# A nanobody on a CheW-like domain: reading the interface one change at a time

The surface covered here is a shallow, mostly nonpolar patch where two helices, two strands and several loops come together, with a few charged residues around it. It belongs to a CheW-like domain-containing protein from Myxococcia, and the binder is a nanobody. CheW proteins are best known as adaptors that couple receptors to a kinase in bacterial chemotaxis. Nothing below was measured: the structures, and every verdict on binding, come from computation.

Target sequence: MTDSGSSEARPEDRVLIFRLGGGRFGIRLTEVGEVLRLDQPPVAVPGSPAWLAGILNHHGRVVPVLRLDGVLGVAPSTGEQAIHIDLAGEPAALLVDGVDCLECVRPEGPNSQGRQRAWHGDRLLELLTVHELLRAAGV

Starting nanobody: QVQLVESGGALVQPGGSLRLSCAASGFSIRNSGLRWYRQAPGKEREWVAGMNASGTSTSYEDSVKGRFTISRDDARNTVYLQMNSLKPEDTAVYYCNVFGIREYWGQGTQVTVSS

The two are predicted to dock like this:
């Protein structure tokens, strides 16, 4: 019988790693539903807030698609994928450039400006939280 | 009245420095994403630098990293772009962008780097 020196990752420590505007970000898996590939751009809603890229039909429900690149100040997203999330009990989708992997990360704690971070191997990732998404959406 | 107005563009020699300002009125830049873009003659507008809504993260286009710095002054409701070690290829109209509930663009300020 061989001893294992590793421990299993707990569900709350798992993140989905995605790309947006030339950066890599993590969102906790407990906040994530599924990853959607978009065949067409989200349907634009005239007069809607800038953070709303549009709406899409997901399993017969209208789901708002959120544009984060401007909120994060990163390079503009060309966005062909979306991450379905639970936003304070309401469905929403995040427009992203791509999804890399499901990973376990080691929390590092916030930087000097309070941004939550975690290690994925030897790389430090920025974690997006539901609180930050709600603030970006003006909720 | 809602406005976003850039200033500070000038003619400068290579190696020089400029600081661009972008003053917002009629709304707060607090909790908004901030970006600078530029457009050289005959080219498409390109993203140059950005800062996230909380002010905790900045990002830069590769050709300006280490030379340009984006910053914000929430009390003065103003975004800045400090541009050092300017090169002729930095010649462009520079645009400020504020992204929150609404997206606002300034009208631009001309930066010319020429000997």
């Amino acid at each position: 019988m061989t001893d294992s020196g590793s421990s299993e990752a707990r569900p709350e420590d798992r993140v989905l790693i995605f790309r947006l505007g030339g950066g890599r970000f993590g969102i906790r898996l407990t906040e994530v539903g599924e990853v959607l590939r978009l065949d067409q751009p989200p349907v634009a809603v005239p007069g809607s807030p800038a953070w709303l890229a549009g709406i899409l039909n997901h399993h017969g429900r209208v789901v708002p698609v959120l544009r984060l690149d401007g909120v994060l100040g990163v390079a503009p997203s060309t966005g062909e994928q979306a991450i379905h999330i639970d936003l304070a009990g309401e469905p929403a989708a995040l427009l992203v450039d791509g999804v890399d992997c499901l990973e376990c990360v080691r929390p590092e704690g916030p930087n000097s400006q309070g941004r939550q971070r975690a290690w994925h191997g030897d790389r430090l990732l920025e974690l997006l939280t539901v609180h930050e998404l709600l603030r970006a959406a003006g909720v | 009245q809602v406005q976003l107005v850039e200033s500070g563009g000038a003619l400068v020699q290579p190696g020089g420095s400029l600081r661009l300002s972008c003053a917002a009125s009629g709304f707060s830049i607090r909790n908004s994403g901030l970006r600078w873009y530029r457009q050289a003659p005959g080219k498409e507008r390109e993203w140059v630098a950005g800062m996230n809504a909380s002010g905790t993260s900045t990002s830069y286009e590769d050709s300006v990293k280490g030379r340009f710095t984006i910053s914000r002054d929430d009390a003065r409701n103003t975004v800045y772009l400090q541009m050092n070690s300017l090169k002729p290829e930095d010649t462009a109209v520079y645009y400020c962008n504020v992204f929150g509930i609404r997206e606002y663009w300034g009208q631009g300020t001309q930066v010319t780097v020429s000997s």

Residues are numbered sequentially along each chain, so the nanobody numbers may differ from standard antibody schemes.

On the target, the patch includes G70, V71 and L72 from one helix, L133, A136 and A137 from another, F25 and E126 from strands, and loop residues around P49–W51, G73–P76 and Q113–R115. In the starting model, the binder's R35 (CDR1) forms a salt bridge with target D69. Its framework residues Y37 and W47 cover the P76 region. In CDR2, N52 and A53 pair backbone to backbone with L72 and V71. In CDR3, F99 sits against A50, W51, G70 and V71, while I101 pairs through its backbone with A50.

Each candidate below is compared with the parent sequence, meaning the best design so far. At first, that is the starting nanobody.

## CDR3 against A50 and W51

Does F99Y confer improved recognition of the target?

Prediction: No, recognition worsens. Binder Y99 keeps F99's contacts with target A50, W51, G70 and V71, and its side chain adds hydrogen bonds to the backbone of A50 and R67. The contacts alone therefore don't explain the loss. One possible reason is that the added hydroxyl gives up water in a largely nonpolar setting. The parent keeps F99.

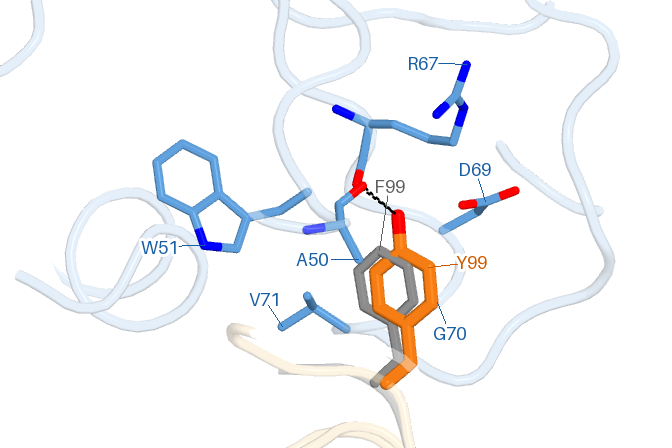
Close-up of F99Y, with the old side chain in gray, the new one in orange and target residues A50, W51, R67, D69, G70 and V71 in blue. The close-ups each come from a single predicted structure, whose polar contacts are dashed; the text goes by what most predictions agree on, which may be fewer bonds.

## CDR2 between the helices and the Q113–R115 loop

Does the A53V variant retain less affinity for the target than the parent sequence?

Prediction: No, it holds more. The backbone pairing between binder residue 53 and target V71 remains. The alanine made no notable side-chain contact, whereas the valine rests against V71, A136 and A137. Binder N31 also gains a hydrogen bond to the backbone of A136. The larger nonpolar side chain probably suits these nonpolar neighbors. V53 is carried forward into the parent sequence.

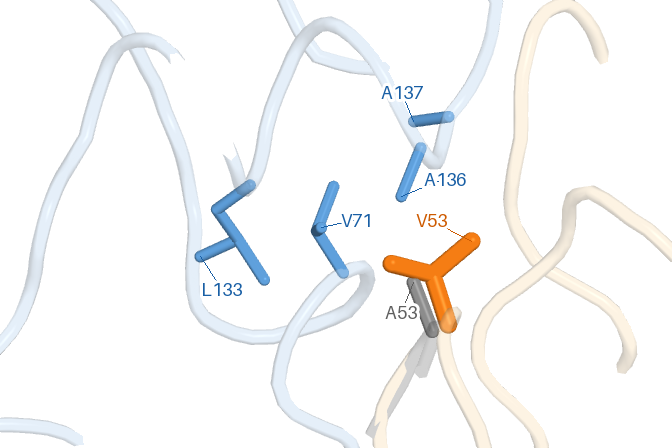
Close-up of A53V, with target residues V71, L133, A136 and A137.

I would be grateful to learn whether the T56F variant is expected to keep, gain or lose binding to the target.

Prediction: Likely to lose binding, and by a wide margin. In the current parent, binder T56 lies at the rim, only lightly touching target G114 and R115. F56 does no better, grazing Q113 alone. A likely reason is that a large nonpolar ring finds no nonpolar partner in this polar stretch. T56 stays.

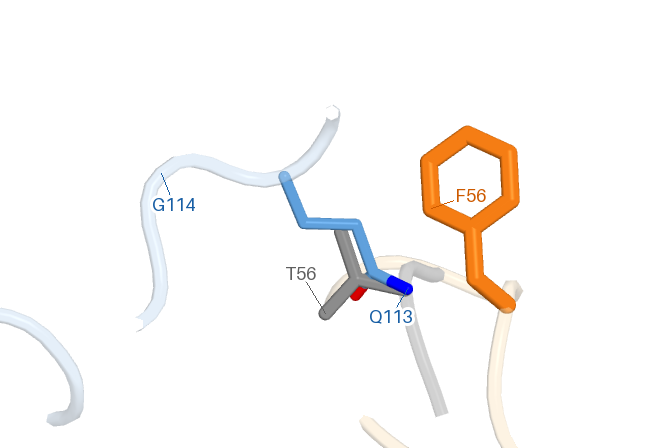
Close-up of T56F, with target residues Q113 and G114.

## CDR3 beside P49 and A50

Does I101Y confer improved recognition of the target?

Prediction: No, recognition worsens. The backbone pairing with target A50 survives, Y101 gains contact with P49, and binder F99 now reaches R67. At the helix, however, N31 loses its hydrogen bond to the backbone of A136, and V53 loses its contacts with A136 and A137. Those losses may outweigh the gains. I101 stays.

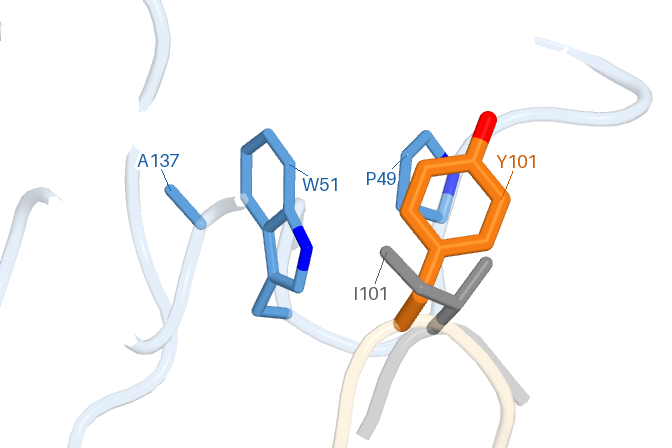
Close-up of I101Y, with target residues P49, W51 and A137.

Does the G100A variant retain less affinity for the target than the parent sequence?

Prediction: Yes, it retains far less. Binder G100 lies close to target A50 and W51 without much contact, and A100 only grazes A50. The larger differences are elsewhere. Hydrogen bonds are lost from N31 to A136, from W47 to G73 and between the backbones of N52 and L72, while E103 gains a salt bridge with R67. Even one extra methyl group may be too large for this spot. G100 stays.

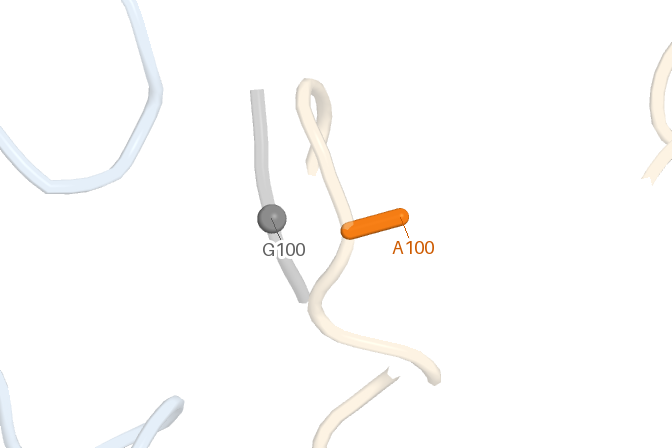
Close-up of G100A, with no target residue close enough to be drawn.

## Close quarters around G70 and G73

I would be grateful to learn whether the G50H variant is expected to keep, gain or lose binding to the target.

Prediction: Likely to lose binding, by a large margin. In the parent, binder G50 just brushes target G73. With H50, the modelling gives no placement reliable enough to read contacts from, so the cause cannot be traced directly. The jump in size from glycine to histidine is a plausible culprit. G50 stays.

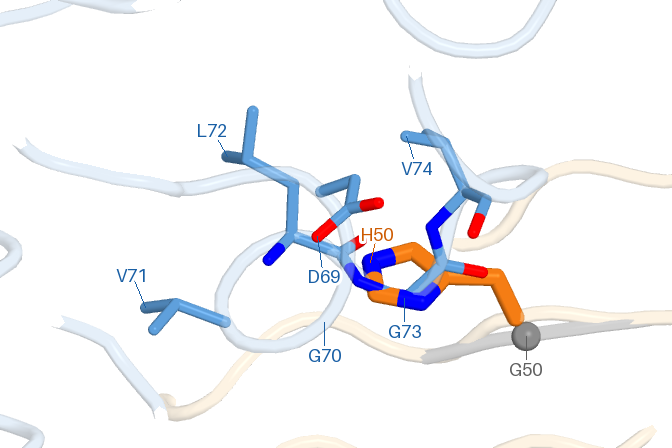
Close-up of G50H, with the variant laid onto the earlier design's pose and target residues D69, G70, V71, L72, G73 and V74 drawn.

Does L34F confer improved recognition of the target?

Prediction: No, recognition worsens greatly. Binder L34, in CDR1, makes only slight contact with target G70 and G73. The F34 variant has no trustworthy modelled position on the target, so there are no new contacts to compare. The ring's greater bulk may be hard to accommodate here. L34 stays.

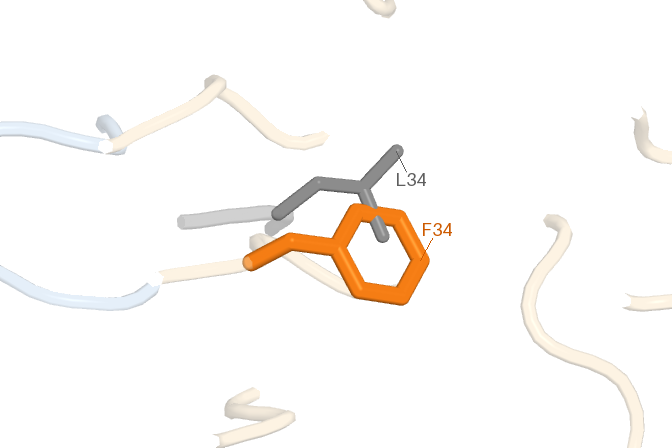
Close-up of L34F, with no target residue close enough to be drawn.

Does the F99Y variant, now tested alongside V53, retain less affinity for the target than the parent sequence?

Prediction: Yes, it retains less. The picture matches the earlier one: binder Y99 keeps the contacts with target A50, W51, G70 and V71 and adds side-chain hydrogen bonds to the backbone of A50 and R67. Again, the visible contacts give no reason for the loss, though the cost of burying a polar hydroxyl remains a possibility. F99 stays.

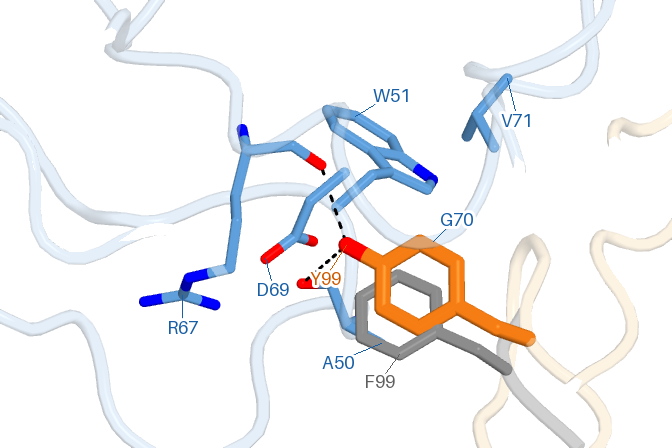
Close-up of F99Y in the parent carrying V53, with target residues A50, W51, R67, D69, G70 and V71.

I would be grateful to learn whether the G33P variant is expected to keep, gain or lose binding to the target.

Prediction: Likely to lose binding, again heavily. Binder G33 lightly meets target G70 and V71, so there is little side-chain contact to forfeit. P33 yields no dependable model of the complex. Proline is much larger than glycine, which may be enough to upset so close an approach. G33 stays.

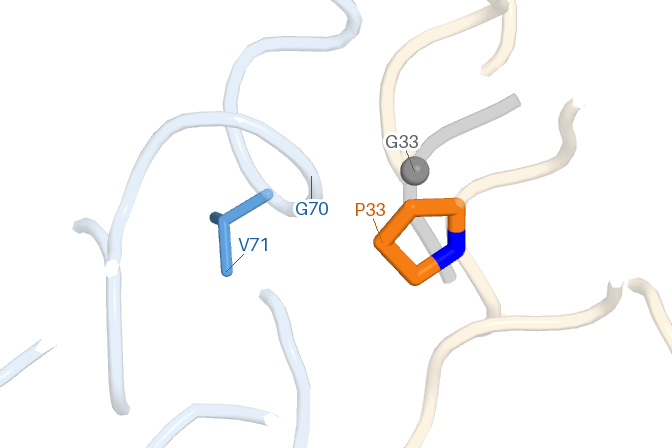
Close-up of G33P, with target residues G70 and V71.

## CDR2 facing F25, L72 and E126

Does S59Y confer improved recognition of the target?

Prediction: Yes, recognition improves. In the current parent, binder S59 only skims target G73 and V74. Y59 reaches further, lying against F25 and V74 and forming a hydrogen bond with E126. Tyrosine probably suits this mixed spot because its ring meets nonpolar side chains while its hydroxyl can meet a charged one. The parent sequence now carries V53 and Y59.

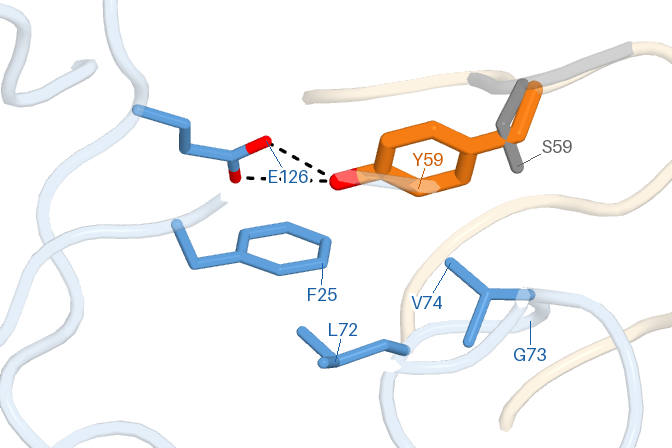
Close-up of S59Y, with target residues F25, L72, G73, V74 and E126.

Does the N52D variant retain less affinity for the target than the parent sequence?

Prediction: No, it holds more. Binder D52 keeps N52's backbone pairing and side-chain contact with target L72, and adds contact with L133. Y59 now touches L72 too. Against that, N31 loses its contacts with A136 and A137, and W47 loses P76. This mixed balance does not clearly explain the gain. A negative charge may suit a surface with R115 nearby, but no salt bridge between the two appears in this model. D52 joins V53 and Y59 in the parent sequence.

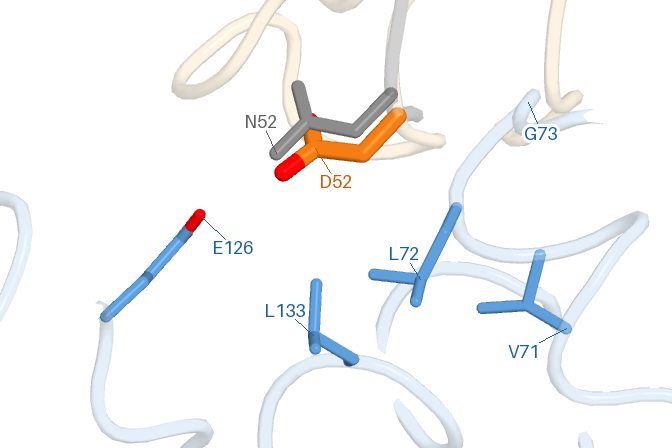
Close-up of N52D, with target residues V71, L72, G73, E126 and L133.

I would be grateful to learn whether the Y59S variant, which restores the original serine, is expected to keep, gain or lose binding to the target.

Prediction: Likely to lose binding, by a large margin. Binder Y59 covers target F25, L72 and V74 and hydrogen-bonds to E126; S59 merely skims G73 and V74. Some contacts appear in exchange, including a salt bridge between D52 and R115, but they do not make up the difference. The short serine is probably too small to span this area. Y59 stays.

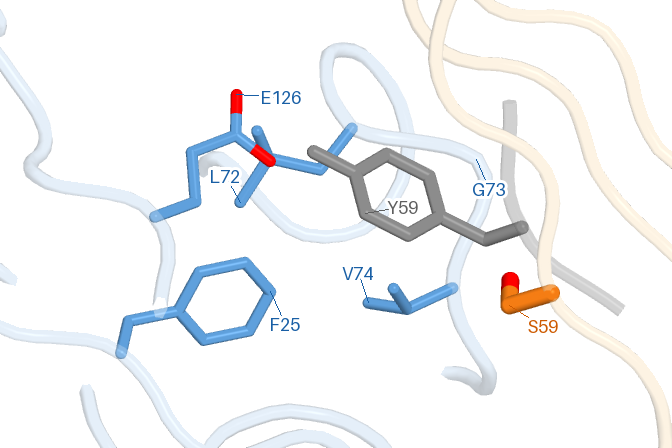
Close-up of Y59S, with target residues F25, L72, G73, V74 and E126.

## The CDR3 tip and the base of CDR2

Does I101Y, now tested alongside D52, V53 and Y59, confer improved recognition of the target?

Prediction: No; recognition is essentially unaffected. Binder Y101 again gains contact with target P49 and keeps the backbone pairing with A50. This time N31 gains a hydrogen bond to the backbone of A136, while R35 loses one to the backbone of D69. Gains and losses may roughly cancel. I101 stays.

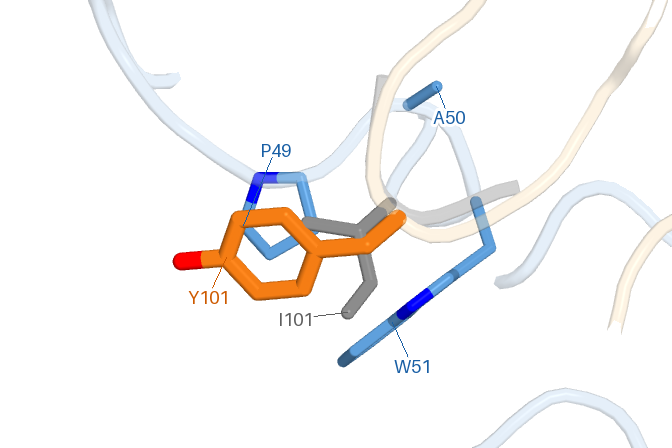
Close-up of I101Y in the parent carrying D52, V53 and Y59, with target residues P49, A50 and W51.

Does the R102V variant retain less affinity for the target than the parent sequence?

Prediction: No, it retains about the same. Binder R102 has only a fleeting contact with target A50, and V102 has the same. Swapping a long charged side chain for a short nonpolar one probably matters little where neither engages the target. R102 stays.

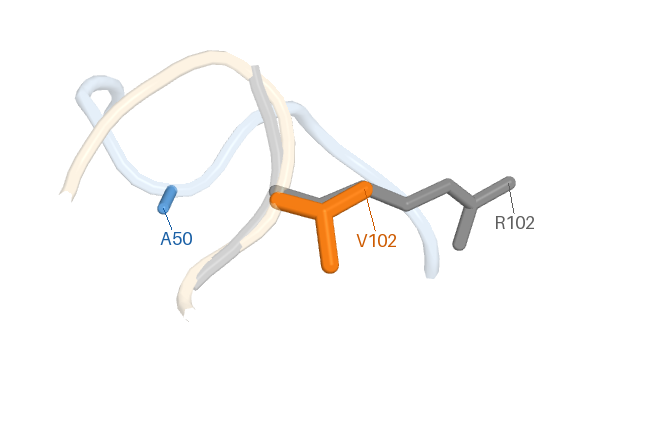
Close-up of R102V, with target residue A50.

I would be grateful to learn whether the G50S variant is expected to keep, gain or lose binding to the target.

Prediction: Likely to lose binding, and severely. Binder G50 again sits beside target G73 with minimal contact, and S50 leaves no reliable model to inspect. Serine is far smaller than histidine, yet it fares badly too, which suggests that there may be little room for any side chain here. G50 stays.

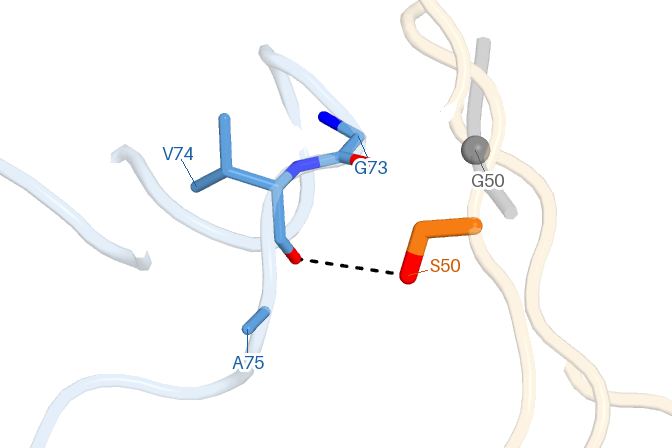
Close-up of G50S, with target residues G73, V74 and A75.

## The assembled interface

The best design overall is the parent sequence carrying N52D + A53V + S59Y, predicted to bind far better than the starting nanobody.

Final nanobody: QVQLVESGGALVQPGGSLRLSCAASGFSIRNSGLRWYRQAPGKEREWVAGMDVSGTSTYYEDSVKGRFTISRDDARNTVYLQMNSLKPEDTAVYYCNVFGIREYWGQGTQVTVSS

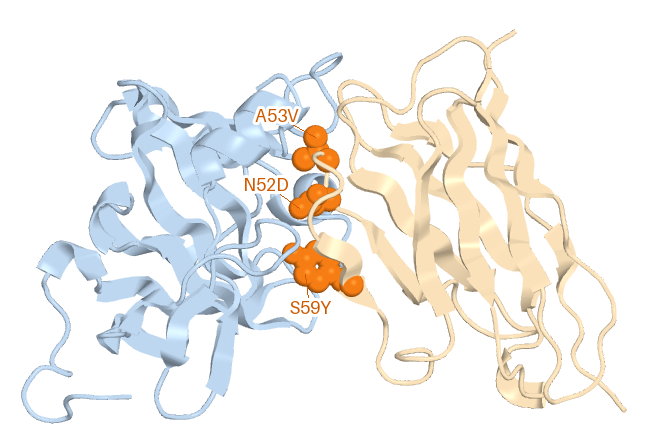
The whole final complex, with the target in pale blue, the binder in pale orange and the side chains that differ from the start as orange spheres.

## What this target wants from a binder

The predictions favor a CDR2 that fills the nonpolar ground between the target's helices and reaches its strands. At binder position 53, valine is preferred to alanine, in keeping with its nonpolar neighbors V71, L133, A136 and A137. Position 59 has the clearest support: tyrosine helps when introduced and costs a great deal when removed. It needs a side chain long enough to cover F25, L72 and V74 and polar enough to meet E126. At position 52, aspartate is favored over asparagine, though the contacts leave the reason open.

Around these, the modelled interface relies on R35 pairing with D69, W47 covering V74 and A75, and the backbone pairings of residues 52, 53 and 101. R35 and W47 were never varied, so their importance is inferred from contacts alone. F99 is preferred to tyrosine in both settings tested, even though tyrosine adds hydrogen bonds; more contacts do not guarantee a better prediction.

What to avoid is mainly added bulk where the chains run close. G33, G50 and G100 tolerated none of the replacements tried, and L34 did not accept phenylalanine. Phenylalanine is also disfavored at position 56, beside the polar Q113–R115 loop. Position 101 depends on its surroundings: tyrosine is worse in the earlier parent and neutral in the later one. Position 102 appears permissive, at least toward valine.